The target is a putative FlgJ-like protein from Legionella. Its binding site is mostly helical, with exposed aromatic side chains among polar and charged ones.

Target sequence: MNTGCNSITPHPQLLEVLFACRQRSARVFNDVLGLHDVDHLAIGFVSPQQQLLILSSTPALEFNLFSRHLWRFDQSYSLTWITKQGFAGWQSLYHPACYHELFYYKQLKTHYRRGHSLAVANKHQPLVFSYASHKDTETGDISRDLGKMGYYCAQLLQPLVEPLGF

Starting minibinder, 72 residues: NSKRIKKLIKAMLEYFAEDYSGKDRKILLEIIEKAESMSTEDLISLLESVIDESDDDDLAYYLRQLVKILSQ

Backbone model:
């Protein structure tokens, strides 16, 4: 868990970008959704100032995480985990203090049976790809598929976050 | 500032309305249509009245968050 000066914080305009860019981001996500049973994809961008912006195919998911302050207990948004460039199932990333709430808002409420997060670096920029499916079964290498889908979307979505220093 | 915040409120309502039908959807679309012509105080009062009448916990929560944004 990252604390102090090495933590990630939400950019002040996270909610604005999440919703105001929805139609543009949805066109990009629609190029990949449905492949490999992926029903949800979100891209987290980390700025040099360690701020977070997210573009999401399911903005309500992130809205609940950030408005309810649950994101602090989702280790997929911890700088420590992101810099390890890990791949993990969502349940393994829920801090025990808020496990039930995170499971409810990310999986039960959304009906996402499976979720995974993948941390990568694009050049020098940390990125977090978050994906989910309504189905309980996997069809292929989830890590590789998420990486391909996430990278494709991140490259096309980058111009939406560049004006804010990302 | 007020204009930018009302644009955000509209974008959020448009998204939330996609998950609703019937009366709830109709109410959300009416708010979207009126939001920019209403004073902030009147918009807050309208949202609070919809919250009080709502049978849907998620809708009520979303609208409370919009009231918080408008009340800053």
């Amino acid at each position: 868990m990252n604390t102090g000066c090495n933590s990630i914080t939400p950019h002040p305009q996270l909610l604005e970008v999440l919703f105001a860019c929805r139609q543009r981001s949805a066109r990009v996500f629609n190029d990949v959704l449905g492949l490999h049973d992926v029903d949800h994809l979100a891209i987290g961008f980390v700025s040099p100032q360690q701020q977070l912006l997210i573009l999401s195919s399911t903005p309500a998911l992130e809205f609940n995480l950030f408005s309810r302050h649950l994101w602090r207990f989702d280790q997929s948004y911890s700088l420590t985990w992101i810099t390890k460039q890990g791949f993990a199932g969502w349940q393994s990333l829920y801090h025990p203090a808020c496990y039930h709430e995170l499971f409810y808002y990310k999986q039960l409420k959304t009906h996402y049976r499976r979720g995974h997060s993948l941390a990568v670096a694009n050049k020098h920029q940390p990125l977090v790809f978050s994906y989910a499916s309504h189905k309980d079964t996997e069809t292929g290498d989830i890590s590789r598929d998420l990486g391909k889908m996430g990278y494709y979307c991140a490259q096309l979505l980058q111009p939406l976050v560049e004006p804010l220093g990302f | 500032n007020s204009k930018r915040i009302k644009k955000l409120i509209k974008a959020m309502l448009e998204y939330f309305a996609e998950d609703y039908s019937g009366k709830d959807r109709k109410i959300l679309l009416e708010i979207i249509e009126k939001a920019e012509s209403m004073s902030t105080e009147d918009l807050i009062s309208l949202l609070e009245s919809v919250i009080d009448e709502s049978d849907d916990d998620d809708l009520a929560y979303y609208l409370r968050q919009l009231v918080k944004i408008l009340s800053q």

Initially, the binder's first helix lies against target Glu16, Phe19 and Arg22, while its fourth meets target Phe63, Ser67 and Arg68. Every structure and outcome here is computed, and none is confirmed by experiment. Each variant carries substitutions in the binder and is compared with the current lead, the best design so far.

Problem: Is the p.Ala11Ser, p.Phe16Tyr variant predicted to bind more strongly or more weakly than the starting design?

Solution: Far more weakly. Both original side chains rest on target Phe19, and the variant has no reliable placement. Adding hydroxyls beside that nonpolar ring may be costly.

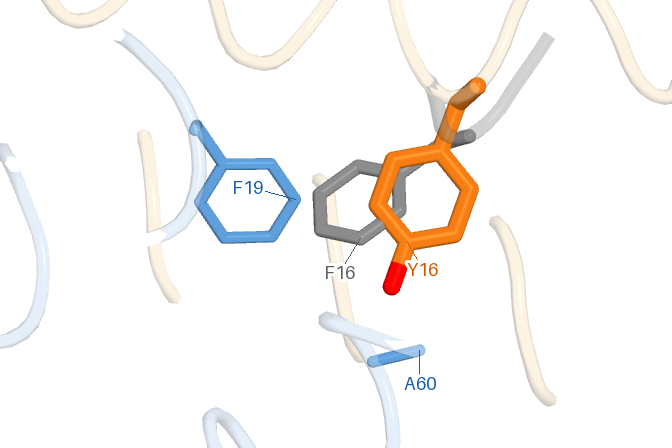
Binder p.Phe16Tyr near target Phe19 and Ala60, with the old side chain gray, the new one orange and target residues blue. In every panel, a dashed line is a polar contact in that particular model; the discussion ignores those that don't recur across predictions.

Problem: Do p.Leu8His and p.Tyr61Gln make the modelled binder stickier?

Solution: No, much less sticky. Binder Leu8 originally leans on target Glu16, while Tyr61 hydrogen-bonds to target Ser67 and lies against Arg68. The variant's position is uncertain, and either substitution could be responsible.

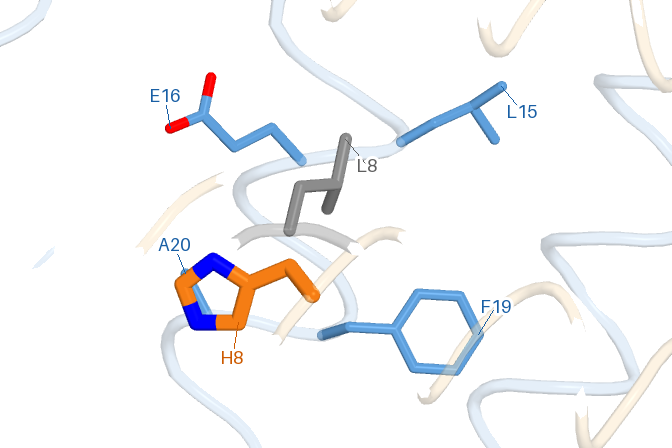
Binder p.Leu8His near target Glu16 and Phe19.

Problem: With only p.Leu8Gln and p.Asp58Leu, would predicted binding remain the same?

Solution: No, it would fall sharply. No dependable complex emerges. Leucine cannot keep binder Asp58's salt bridge to target Lys109, and glutamine makes position 8 polar.

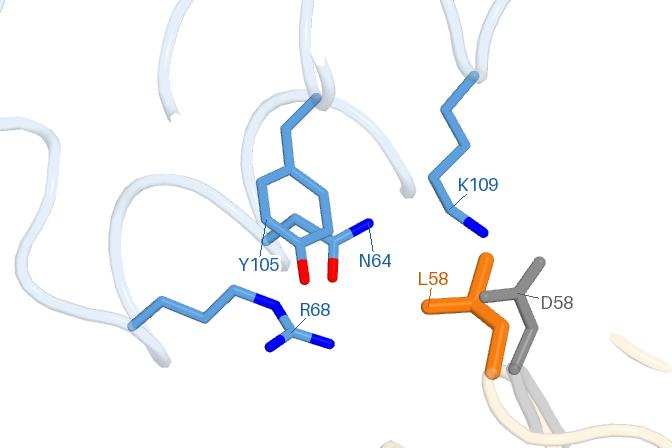
Binder p.Asp58Leu, laid onto the earlier pose, near target Arg68 and Lys109.

Problem: Is the computed effect of p.Met12Phe with p.Tyr62Leu on affinity positive, negative or null?

Solution: Strongly negative. In the current lead, Met12 spans target Phe19 and Phe63, and Tyr62 also meets Phe63. The variant cannot be placed reliably; perhaps a rigid ring fits poorly where methionine bends, or leucine covers too little.

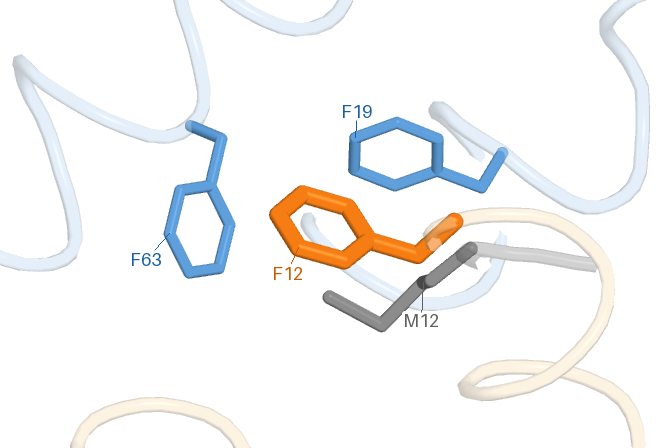
Binder p.Met12Phe near target Phe19 and Phe63.

Problem: Should we expect a stronger or weaker binder from p.Thr40Val with p.Tyr61His?

Solution: Stronger, by prediction, and this becomes the current lead. Binder His61 keeps tyrosine's contacts and also nestles against target Ser67. Binder Asp58 gains a salt bridge to target Arg68, and Leu8 reaches target Phe19 and Ala20, although Arg4 loses its bridge to target Glu16. The smaller ring may allow closer seating, but Val40, without lasting target contact, could contribute indirectly.

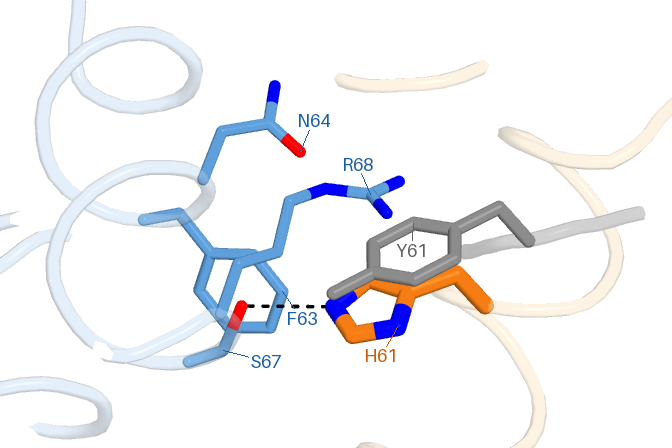
Binder p.Tyr61His near target Ser67 and Arg68.

Problem: Are p.Ala11Thr and p.His61Gln predicted to make the binder stickier?

Solution: No, far less sticky. The variant finds no convincing pose. Binder Ala11 has no persistent contact in the current lead, so suspicion falls on losing the ring against target Ser67 and Arg68, though branched threonine also suits helices poorly.

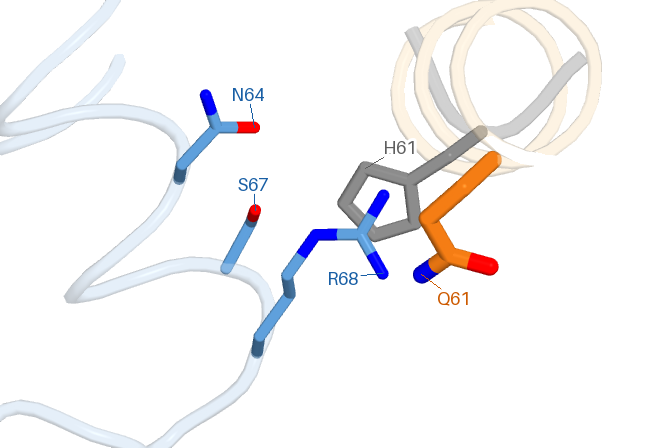
Binder p.His61Gln near target Ser67 and Arg68.

Problem: If p.Tyr15Asn and p.His61Gly were the only differences, would modelled binding hold steady?

Solution: No, it would decrease greatly. Binder Tyr15 covers target Phe19, Arg22, Pro59 and Ala60, probably too broad a patch for asparagine, and glycine removes the side chain facing target Ser67. No trustworthy arrangement remains.

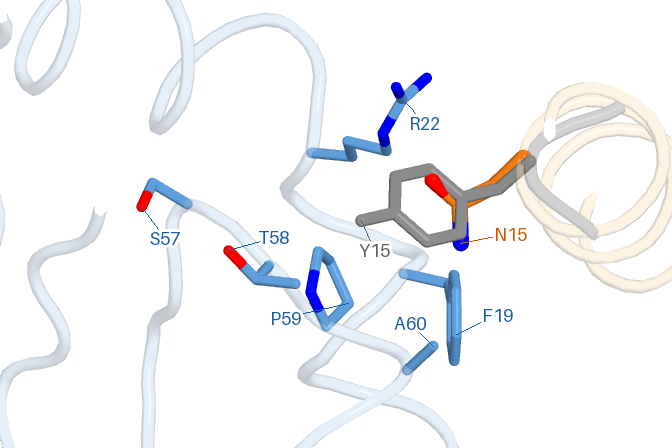
Binder p.Tyr15Asn, laid onto the earlier pose, near target Phe19, Arg22 and Pro59.

Problem: Do p.Asp58Tyr and p.Tyr62Gln have a positive, negative or null effect on predicted affinity?

Solution: A large negative one. The binder shifts pose. Its residue 58 trades salt bridges with target Arg68 and Lys109 for contact with Phe19, Pro59, Ala60 and Phe63 and a backbone hydrogen bond to Asn64. Its residue 62 leaves target Phe63 and Asn64 for Phe19. The new contacts apparently cannot repay the losses.

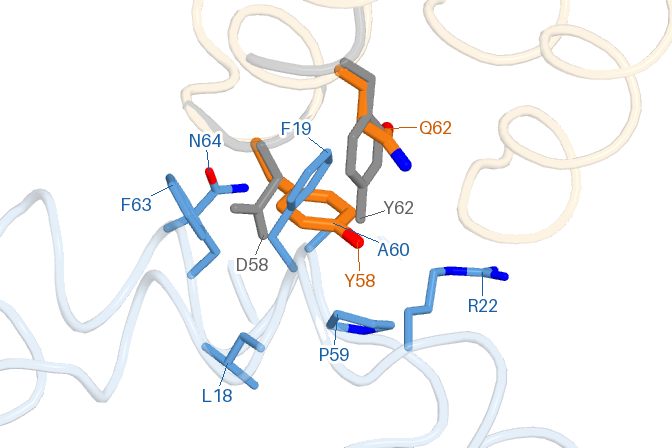
Binder p.Asp58Tyr and p.Tyr62Gln near target Phe19 and Phe63, with the old binder laid onto the new pose.

Problem: Is the p.Leu8Phe, p.Ala11Pro variant a stronger or weaker predicted binder?

Solution: Stronger, and it becomes the current lead. Binder Phe8 keeps target Glu16 and Phe19 but gives up Ala20, while Pro11 grazes Phe19. Binder Arg4 regains its salt bridge, and Phe16 reaches target Ala60. Proline usually disturbs helices; here it may adjust the fit, although its effect cannot be separated from phenylalanine's.

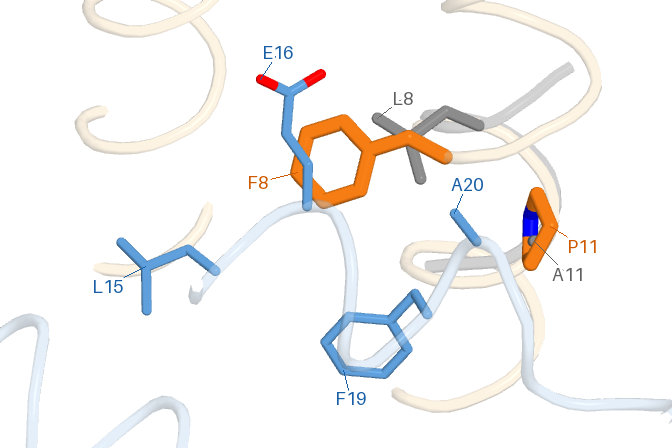
Binder p.Leu8Phe and p.Ala11Pro near target Glu16 and Phe19.

Problem: Does pairing p.Lys7Arg with p.Phe8Leu give a stickier modelled binder?

Solution: No, a much less sticky one. Binder residue 7 loses its faint touch on target Phe19 and Ala20, residue 8 exchanges Phe19 for Ala20, and Phe16 leaves target Ala60. Lost ring-to-ring packing is a plausible cause.

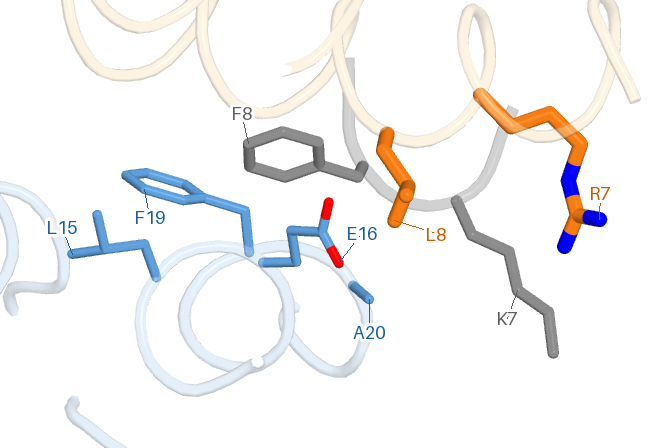
Binder p.Phe8Leu and p.Lys7Arg near target Glu16, Phe19 and Ala20.

Problem: Would computed binding be unchanged by p.Lys7Phe and p.Asp58Ala?

Solution: No, it would drop steeply. The pose becomes uncertain. Binder Lys7 only brushes the target, so removing Asp58's charge from beside target Arg68 and Lys109 seems the likelier reason.

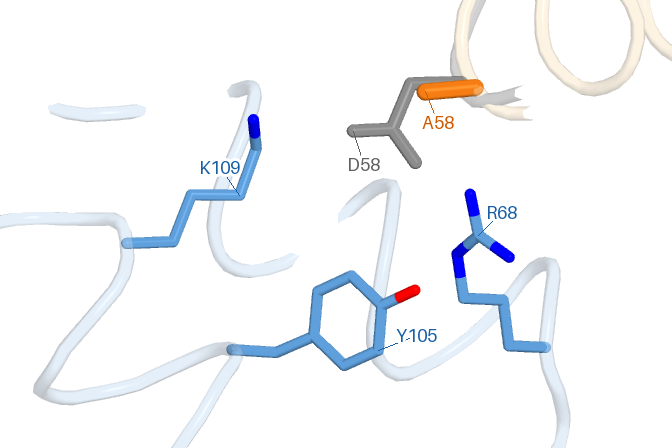
Binder p.Asp58Ala near target Arg68, Tyr105 and Lys109.

Problem: Is the expected effect of p.Tyr15Met with p.Tyr62His on affinity positive, negative or null?

Solution: Heavily negative. Binder Tyr15 covers the patch around target Pro59, while Tyr62 meets target Phe63 and hydrogen-bonds to Asn64. Smaller replacements may fill these spaces poorly, but there is no reliable complex to inspect.

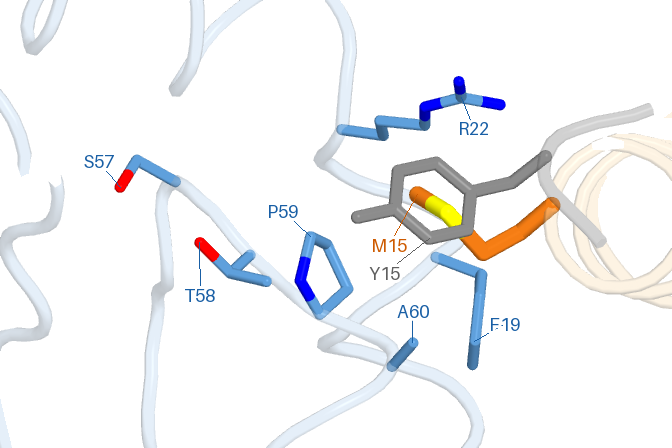
Binder p.Tyr15Met near target Phe19, Arg22 and Pro59.

Problem: Does p.His61Asp with p.Tyr62Arg give stronger or weaker predicted binding?

Solution: Much weaker. Binder Asp61 forms a salt bridge with target Arg68, but Asp58 loses its own to that arginine. Binder residues 61 and 65 leave target Ser67, and Arg62 merely skims target Ala60 and Phe63. Fresh packing elsewhere apparently fails to compensate.

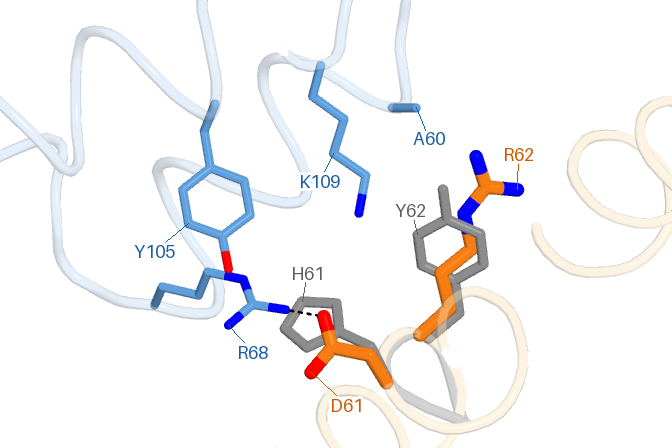
Binder p.His61Asp and p.Tyr62Arg near target Ala60 and Arg68, with the old binder laid onto the new pose.

Problem: Do p.Lys7Arg and p.Ser54Ala make the binder stickier in prediction?

Solution: Yes, stickier, and both enter the current lead. Binder Arg7 extends lysine's light contacts to target Cys21, Asp58 gains a hydrogen bond to target Tyr105, and Ile69 meets target Leu15. Binder loop residue 54 has no regular target contact either way, so the credit is unclear. Arginine's acceptability here suggests that p.Phe8Leu drives the earlier loss.

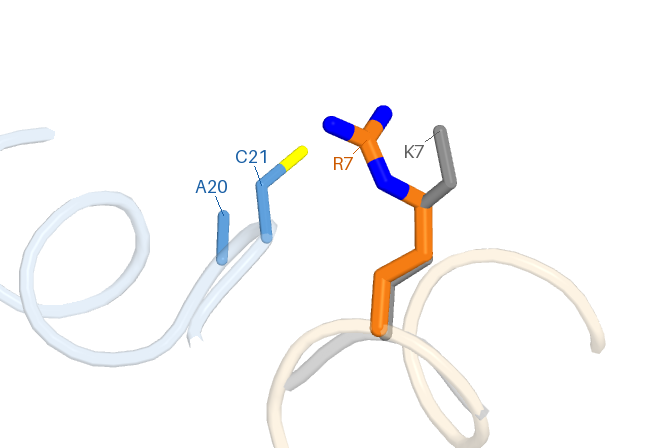
Binder p.Lys7Arg near target Ala20 and Cys21.

Problem: Would predicted binding stay the same with just p.Phe8Trp and p.Phe16Leu?

Solution: No, it would decrease. Binder Trp8 keeps phenylalanine's contacts and adds target Ala20, but Leu16 loses target Phe19 and scarcely reaches Ala60. That loss may outweigh anything the larger ring offers.

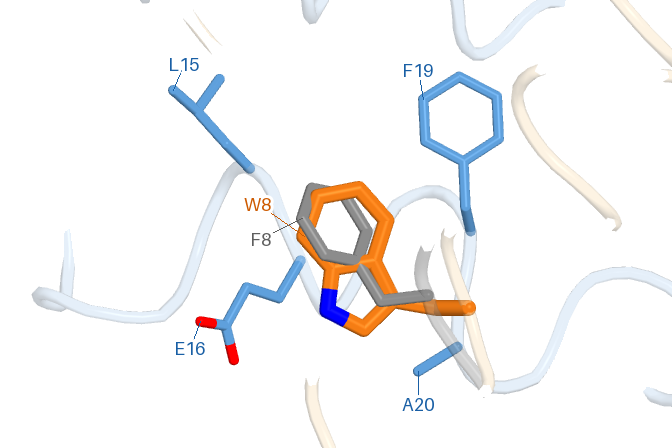
Binder p.Phe8Trp near target Glu16, Phe19 and Ala20.

Problem: Are p.Tyr15Ile and p.His61Glu together positive, negative or null for modelled affinity?

Solution: Strongly negative. The binder gives up rings against target Pro59 and Ser67 and has no credible placement. Glutamate could in principle pair with target Arg68, but shape may matter more.

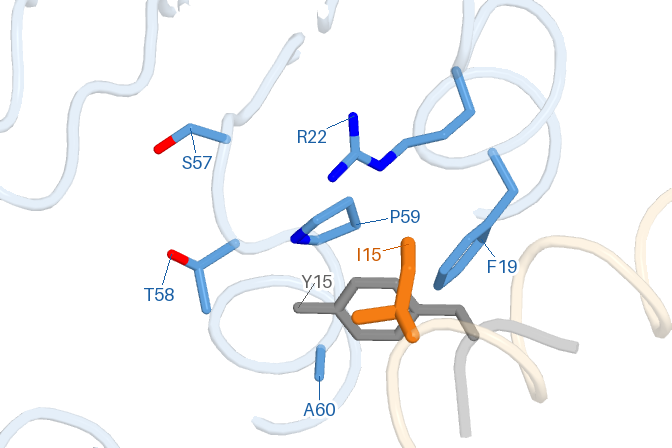
Binder p.Tyr15Ile near target Phe19, Arg22 and Pro59.

The best design overall carries p.Lys7Arg, p.Leu8Phe, p.Ala11Pro, p.Thr40Val, p.Ser54Ala and p.Tyr61His. It is predicted to bind far better than the start, with a confidently modelled interface.

Final sequence: NSKRIKRFIKPMLEYFAEDYSGKDRKILLEIIEKAESMSVEDLISLLESVIDEADDDDLAHYLRQLVKILSQ

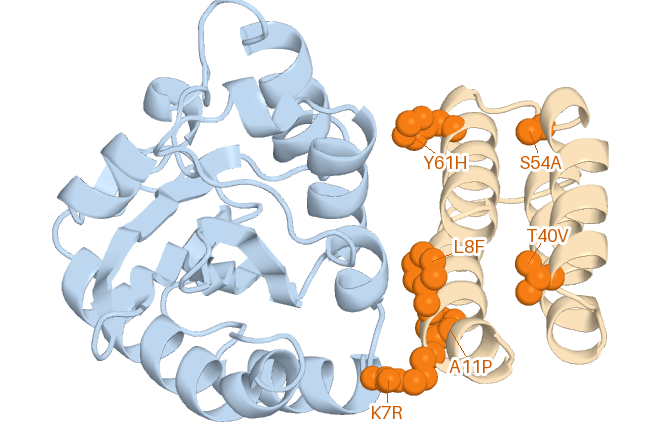
The final complex, with the target pale blue, the binder pale orange and substituted side chains as orange spheres.

What does this target want? The predictions favor hydrophobic and aromatic side chains around target Phe19, supplied by binder Phe8, Met12, Tyr15 and Phe16. On the binder's fourth helix, they favor acidic Asp58 facing target Arg68, Tyr105 and Lys109, the compact polar ring of His61 at target Ser67, and Tyr62 against target Phe63 and Asn64. Binder Arg4, Gln65 and Ile69 complete the interface.

The predictions argue against removing the binder's charge at 58, making position 8 polar, or giving up its rings at 8, 15, 16, 61 or 62. Because substitutions always come in pairs here, each preference remains an inference.